Our target is a MobA/MobL family protein from Alphaproteobacteria, possibly just one domain of it, and our binder is a nanobody.

Here is the target: MYERTGAVHDYTRKSDIQHSEIMAPEGAPDWSLDRPALWNAVEASERRKNAQLAREVQLALPRELDADRQIALLRGFVRDEFVSRGMAADFPLHDHTGDGQAQPNAHVMLTMRSIDKTGFGLKVRDWRR

And here is the starting design: QVQLVESGGGLVRTGGSLRLSCAASGSISSDTTIKWYRQAPGLQREWIATISSYGILAYASSVEGRFTGSRENEETVYLYLNNLEPEDTAVYYCEVVDKEKKEYYWGQGTQVTVSS

Structure prediction before any mutation:
Amino acid sequence: MYERTGAVHDYTRKSDIQHSEIMAPEGAPDWSLDRPALWNAVEASERRKNAQLAREVQLALPRELDADRQIALLRGFVRDEFVSRGMAADFPLHDHTGDGQAQPNAHVMLTMRSIDKTGFGLKVRDWRR
Amino acid sequence: QVQLVESGGGLVRTGGSLRLSCAASGSISSDTTIKWYRQAPGLQREWIATISSYGILAYASSVEGRFTGSRENEETVYLYLNNLEPEDTAVYYCEVVDKEKKEYYWGQGTQVTVSS
Repeated sequence: MYERTGAVHDYTRKSDIQHSEIMAPEGAPDWSLDRPALWNAVEASERRKNAQLAREVQLALPRELDADRQIALLRGFVRDEFVSRGMAADFPLHDHTGDGQAQPNAHVMLTMRSIDKTGFGLKVRDWRR
Repeated sequence: QVQLVESGGGLVRTGGSLRLSCAASGSISSDTTIKWYRQAPGLQREWIATISSYGILAYASSVEGRFTGSRENEETVYLYLNNLEPEDTAVYYCEVVDKEKKEYYWGQGTQVTVSS
């Protein structure tokens, strides 16, 4: 669970990042594709001090695929499962080598609210279906 | 019609492990997605894992690093539960999703109880 801490998160500072992307619904404003702008807007849109600002999903990708195929698979999954429901998704792809083996994974950060040309809408409640 | 049966639940101590199974009475197409949920007493059902037909495994952050899903074959899917904590006590359910037909098949659930 991503909670407001008063600090800006910068997921691109991890040394093992292979790919980093924000995907948003068709028609979303251009600012939603800019990482600082998106997450500052999310923080501003939530009134409660300890409000949940984002949803997090951990994805494990097939390590037998090369990086281009992993990215393609990841993008398709994120589009089909999350962005299609109106959320913006910020997803760095990591290749963690903790046990000496490649372990490609993505920490997908999702907005709580849908986003369209007018900005943030209602919270998305059935996002996991 | 496909019927699903979850099994493998039980009583374990904190730090223990279990393997849950989701078995179909008929063949599950390789094109289907399997999802795992859990429901603790008095709480809403919580999504915890997805085993996609495309080879992506998705996990809720509450179980990340501790739970691992796998597809054994066209009839059986596993969820490995490791480093269990009392907060993991719940009934665990599997769901098969056929998005093209908008058909969803559920199992009856299997109880997992984690004692201190």

Numbering runs sequentially along each chain, with no antibody scheme. Every structure and outcome you'll meet is computed, and none has been confirmed by experiment.

The nanobody's CDR2 lies along a target strand, its L57 and Y59 making backbone hydrogen bonds to the target's A60 and Q58. Neighbouring binder side chains rest against a helix bearing L73 and F77. The binder's K35 and K99 form salt bridges with the target's E81, while its framework meets the tail, W127 to R129. We'll compare each candidate with the incumbent, the best design so far.

## Candidate 1: I56S

With I56S in place, the binder is predicted to fall far short of the incumbent. This CDR2 isoleucine nestles among the target's L59, L61, L73 and F77. With serine, no reliable pose emerges, probably because a small polar group leaves that greasy pocket unfilled.

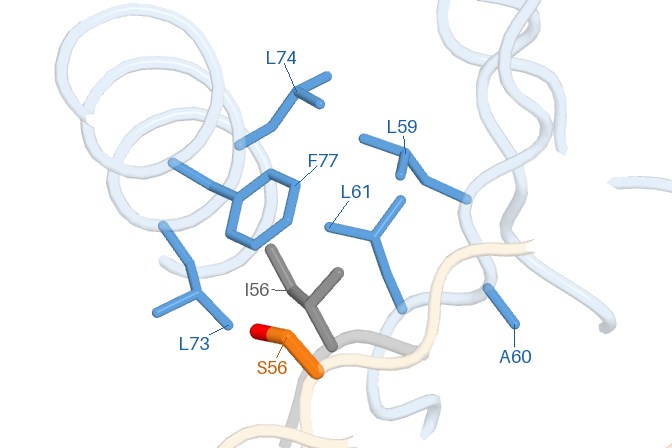
I56S overlaid on the incumbent's pose near target L59, L61, L73 and F77, with the old side chain gray, the new one orange and the target blue. Dashes in these pictures mark polar contacts in a single prediction; the discussion ignores those that don't recur across predictions.

## Candidate 2: S52D

The predicted consequence of S52D is weakened binding. The CDR2 serine lies against the target's F77, and the aspartate variant cannot be placed with confidence. Burying a negative charge beside that ring is likely costly.

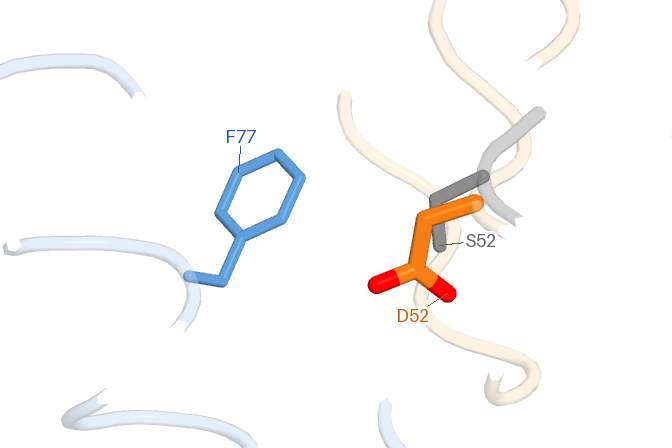
S52D beside target F77.

## Candidate 3: G55Y

Versus the incumbent, the G55Y variant is predicted to be much the weaker binder. This CDR2 glycine only grazes the target's A60 and P62, yet tyrosine leaves the pose uncertain. The turn may need glycine's backbone freedom, or lack room for a side chain.

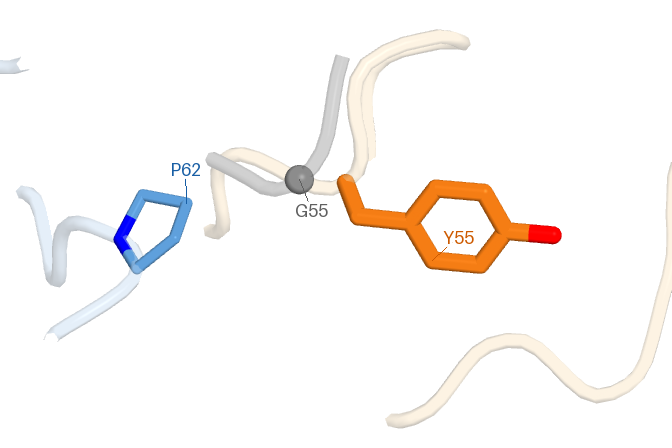
G55Y near target P62.

## Candidate 4: A58S

Here's the takeaway for A58S: modelled binding deteriorates sharply. The alanine's methyl, also in CDR2, touches the target's F77. Adding just a hydroxyl costs us a dependable pose, suggesting a snug, nonpolar spot.

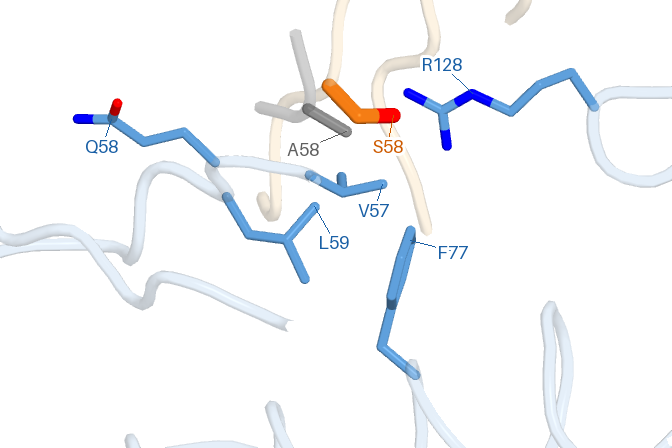
A58S among target V57, L59 and F77.

## Candidate 5: Y54F/I56V

With Y54F/I56V in place, the binder is expected to outbind the incumbent, and it takes over. Binder F54 meets the target's L73 as tyrosine did, and V56 keeps isoleucine's partners, L59, L61, L73 and F77. Unchanged contacts don't explain the gain, and this candidate can't tell us which mutation earns it.

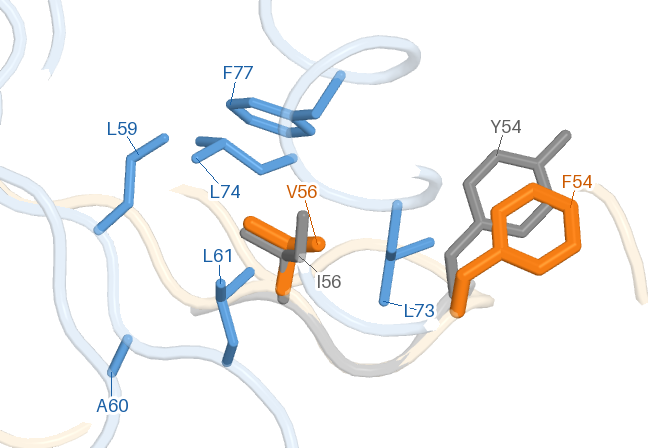
Y54F/I56V against target L59, L61, L73 and F77.

## Candidate 6: A58L

The computed consequence of A58L is greatly weakened binding. Alanine fits against the target's F77, whereas leucine yields no trustworthy complex. Leucine is nonpolar too, so its bulk is the likely trouble.

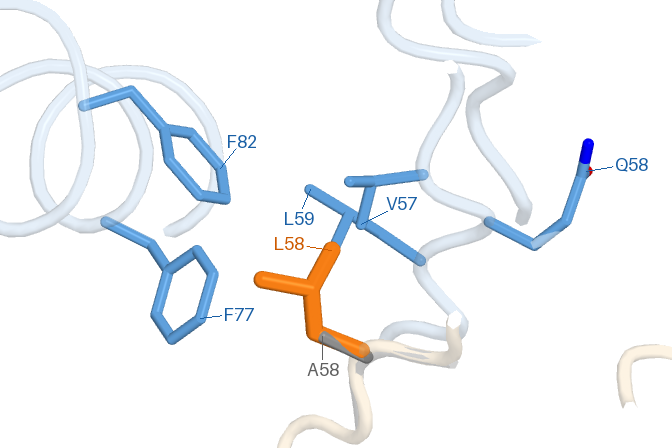
A58L overlaid on the incumbent's pose near target V57, L59, F77 and F82.

## Candidate 7: V56P/Y59M

Against the incumbent, V56P/Y59M is predicted to bind far more weakly. Binder V56 fills the hydrophobic pocket and Y59 pairs with the backbone of the target's Q58, but with both replaced, the pose is unresolved. Proline may distort the approach to the strand, though we can't separate the two mutations.

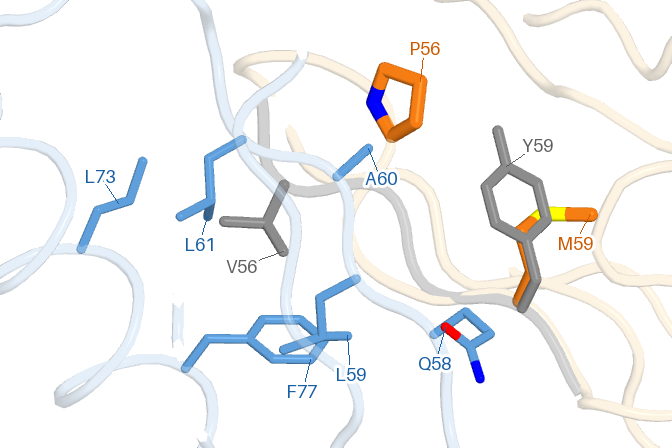
V56P/Y59M overlaid on the incumbent's pose near target Q58, L59, L61, L73 and F77.

## Candidate 8: Y59N

For Y59N, the takeaway is that predicted binding holds about steady, so the incumbent stays. Asparagine keeps the backbone hydrogen bond to the target's Q58, which plausibly makes the ring dispensable. Binder S61 also gains packing and a hydrogen bond with the target's E56, and binder K35 no longer sits close to the like-charged R85, all without clear benefit.

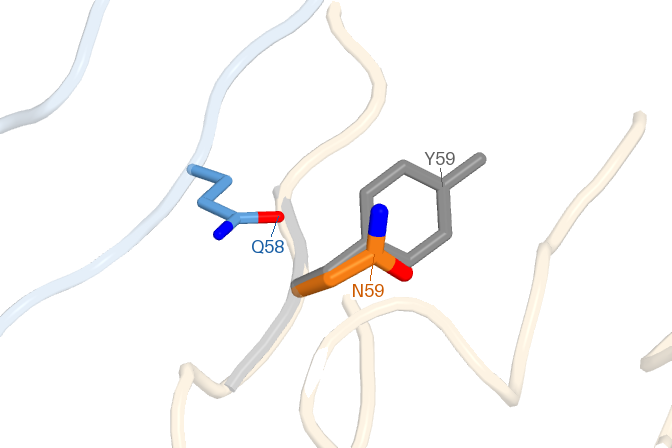
Y59N beside target Q58.

## Candidate 9: A58V

With A58V in place, the modelled binder badly underperforms the incumbent. Alanine's contact with the target's F77 gives way to an uncertain pose. Even valine seems too large here.

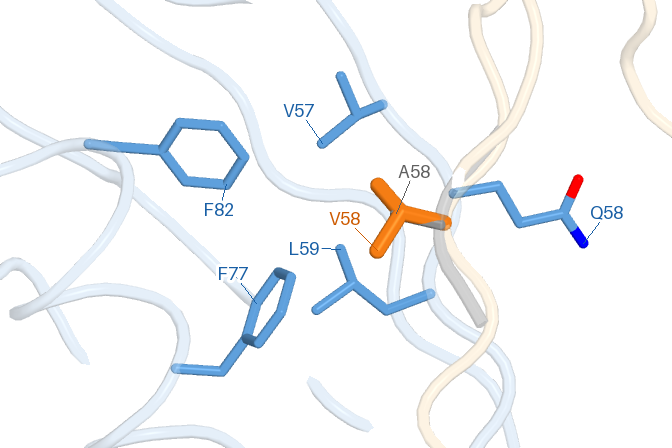
A58V among target V57, L59, F77 and F82.

## Candidate 10: V56N

The expected consequence of V56N is a steep loss of binding. Valine sits among the target's L59, L61, L73 and F77, while the asparagine variant finds no convincing placement. As with serine, a polar group presumably lacks hydrogen-bond partners in there.

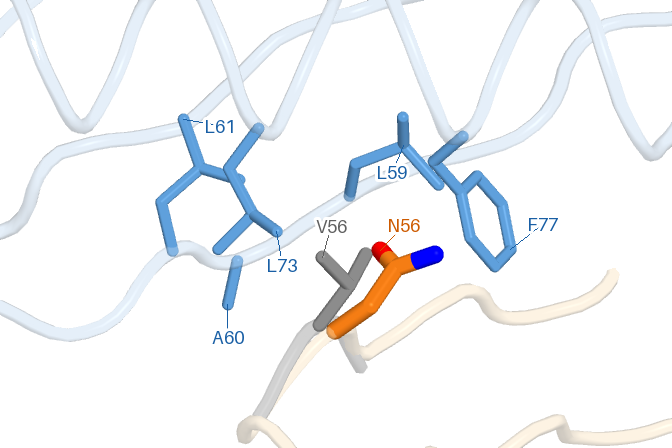
V56N overlaid on the incumbent's pose near target L59, L61, L73 and F77.

## Candidate 11: G55V

Versus the incumbent, G55V is computed to be by far the weaker binder. Glycine just brushes the target's A60 and P62, and valine, like tyrosine, leaves the docking in doubt. A residue can evidently matter for its shape while touching very little.

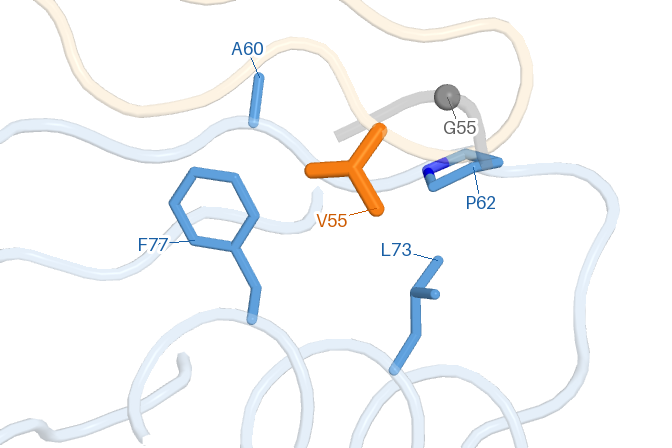
G55V overlaid on the incumbent's pose near target A60, P62, L73 and F77.

## Candidate 12: K35N

Here's the takeaway for K35N: predicted binding drops steeply. This CDR1 lysine forms a salt bridge with the target's E81, despite the positive R85 nearby. Asparagine is shorter and neutral, and no firm pose remains. The bridge is probably worth more than the repulsion costs.

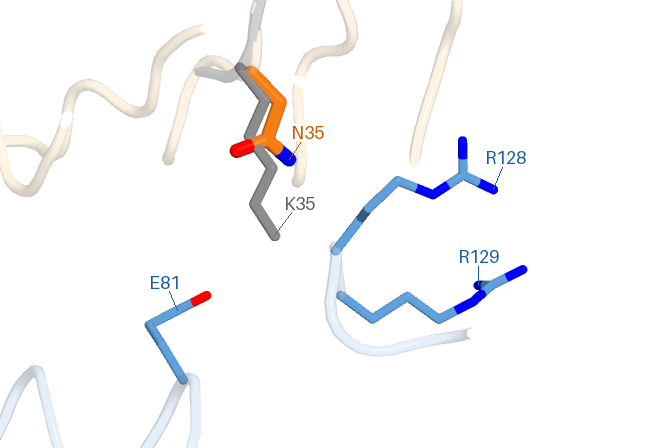
K35N overlaid on the incumbent's pose near target E81, R128 and R129.

## Candidate 13: L57I/A58M

With L57I/A58M in place, the binder is predicted to trail the incumbent by a wide margin. Binder L57 hydrogen-bonds to and rests on the target's A60, and A58 touches F77, but the double mutant has no credible pose. Given the other results at 58, methionine is our suspect, although this pair alone can't establish that.

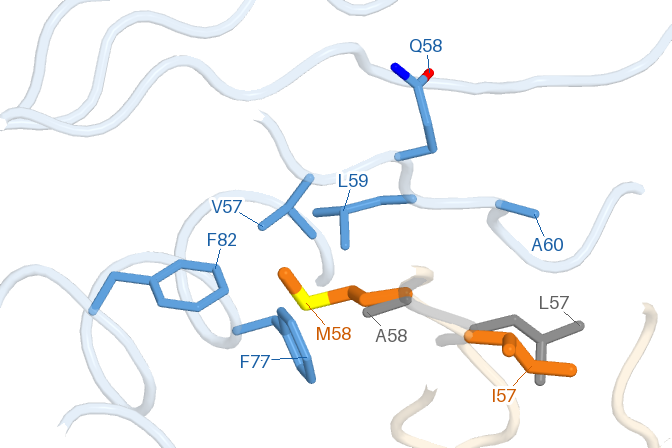
L57I/A58M overlaid on the incumbent's pose near target L59, A60 and F77.

## Candidate 14: L57I

The predicted consequence of L57I alone is greatly strengthened binding, and we have a new incumbent. Isoleucine keeps the backbone hydrogen bond to the target's A60 but gives up leucine's packing there. Binder F54 now reaches the target's F77, while binder Y37 stops packing against R128.

Beta-branched residues favor strands, so isoleucine may steady the pairing. The result also points to A58M as the previous candidate's problem.

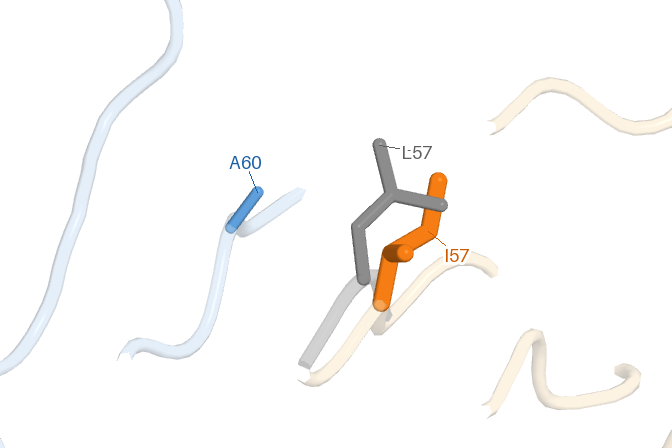
L57I beside target A60.

## Candidate 15: A58T

Compared with the incumbent, A58T is expected to bind much more weakly. Once again, replacing the methyl against the target's F77 leaves no reliable pose. Threonine brings both bulk and polarity, and neither seems welcome.

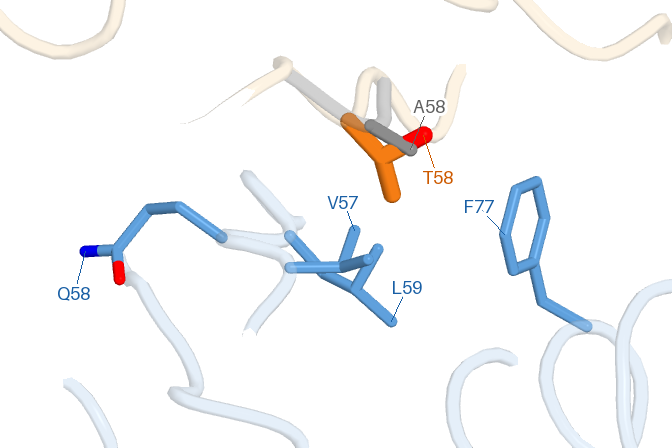
A58T overlaid on the incumbent's pose near target V57, L59 and F77.

## Candidate 16: F54Y

The takeaway for F54Y is that modelled binding improves, making this the incumbent. Both rings lie against the target's L73 and F77, so the contacts don't reveal what the hydroxyl adds. Restoring the original tyrosine hints that I56V drove the earlier joint gain, though the binder has since acquired L57I.

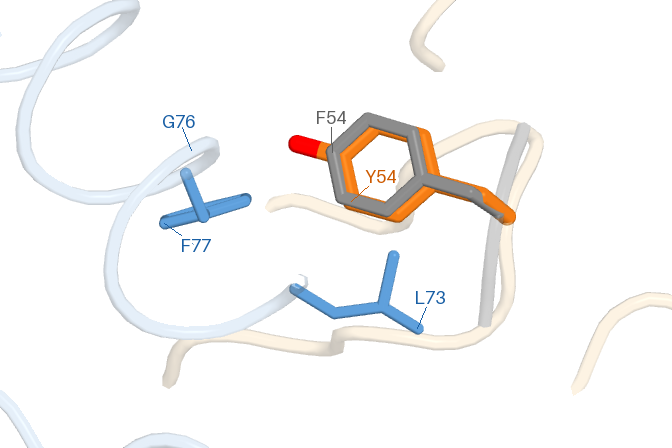
F54Y against target L73, G76 and F77.

## Candidate 17: Y54Q/K99P

With Y54Q/K99P in place, the binder is predicted to fall well below the incumbent, and the loss is large. Glutamine still touches the target's L73 but loses F77. In CDR3, proline gives up lysine's salt bridge to E81 and makes no stable target contact. Binder V56 and A58 also lose touch with the target's L59. Either mutation, or both, could be responsible.

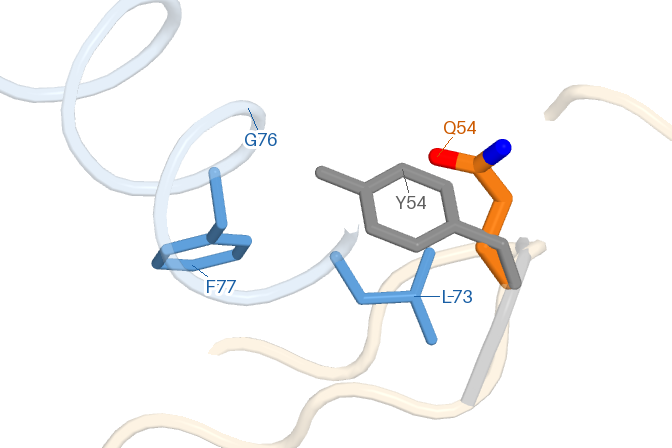
Y54Q, one of this candidate's mutations, near target L73, G76 and F77.

## What this target wants

The best design overall is candidate 16, which carries I56V and L57I, with tyrosine back at 54. It is predicted to bind far better than the start, in a confidently modelled pose.

Here is its sequence: QVQLVESGGGLVRTGGSLRLSCAASGSISSDTTIKWYRQAPGLQREWIATISSYGVIAYASSVEGRFTGSRENEETVYLYLNNLEPEDTAVYYCEVVDKEKKEYYWGQGTQVTVSS

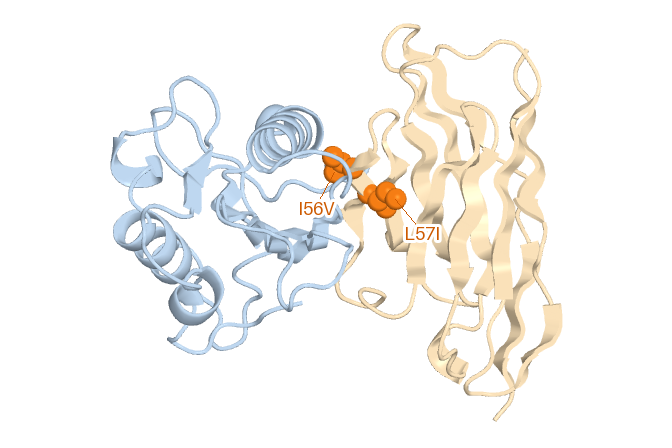
The final complex, with the target pale blue, the binder pale orange and side chains that differ from the start as orange spheres.

The predictions favor a closely fitted CDR2 over the target's L59, L61, L73 and F77. On the binder, that means an aromatic ring at 54, preferably tyrosine, and a branched hydrophobe such as valine at 56. It also means staying small, with serine at 52, glycine at 55 and alanine at 58.

Along the target's strand, the models favor backbone pairing from binder positions 57 and 59, with isoleucine preferred to leucine at 57 and either tyrosine or asparagine at 59. Around this core, they favor lysine at 35 facing the target's E81. Binder K99 shares that partner and W47 rests on the target's V57, W127 and R128, though neither was changed on its own.

What the predictions disfavor is a negative charge at 52, a side chain at 55, polarity at 56, anything larger or more polar than alanine at 58, and loss of the salt bridge from 35.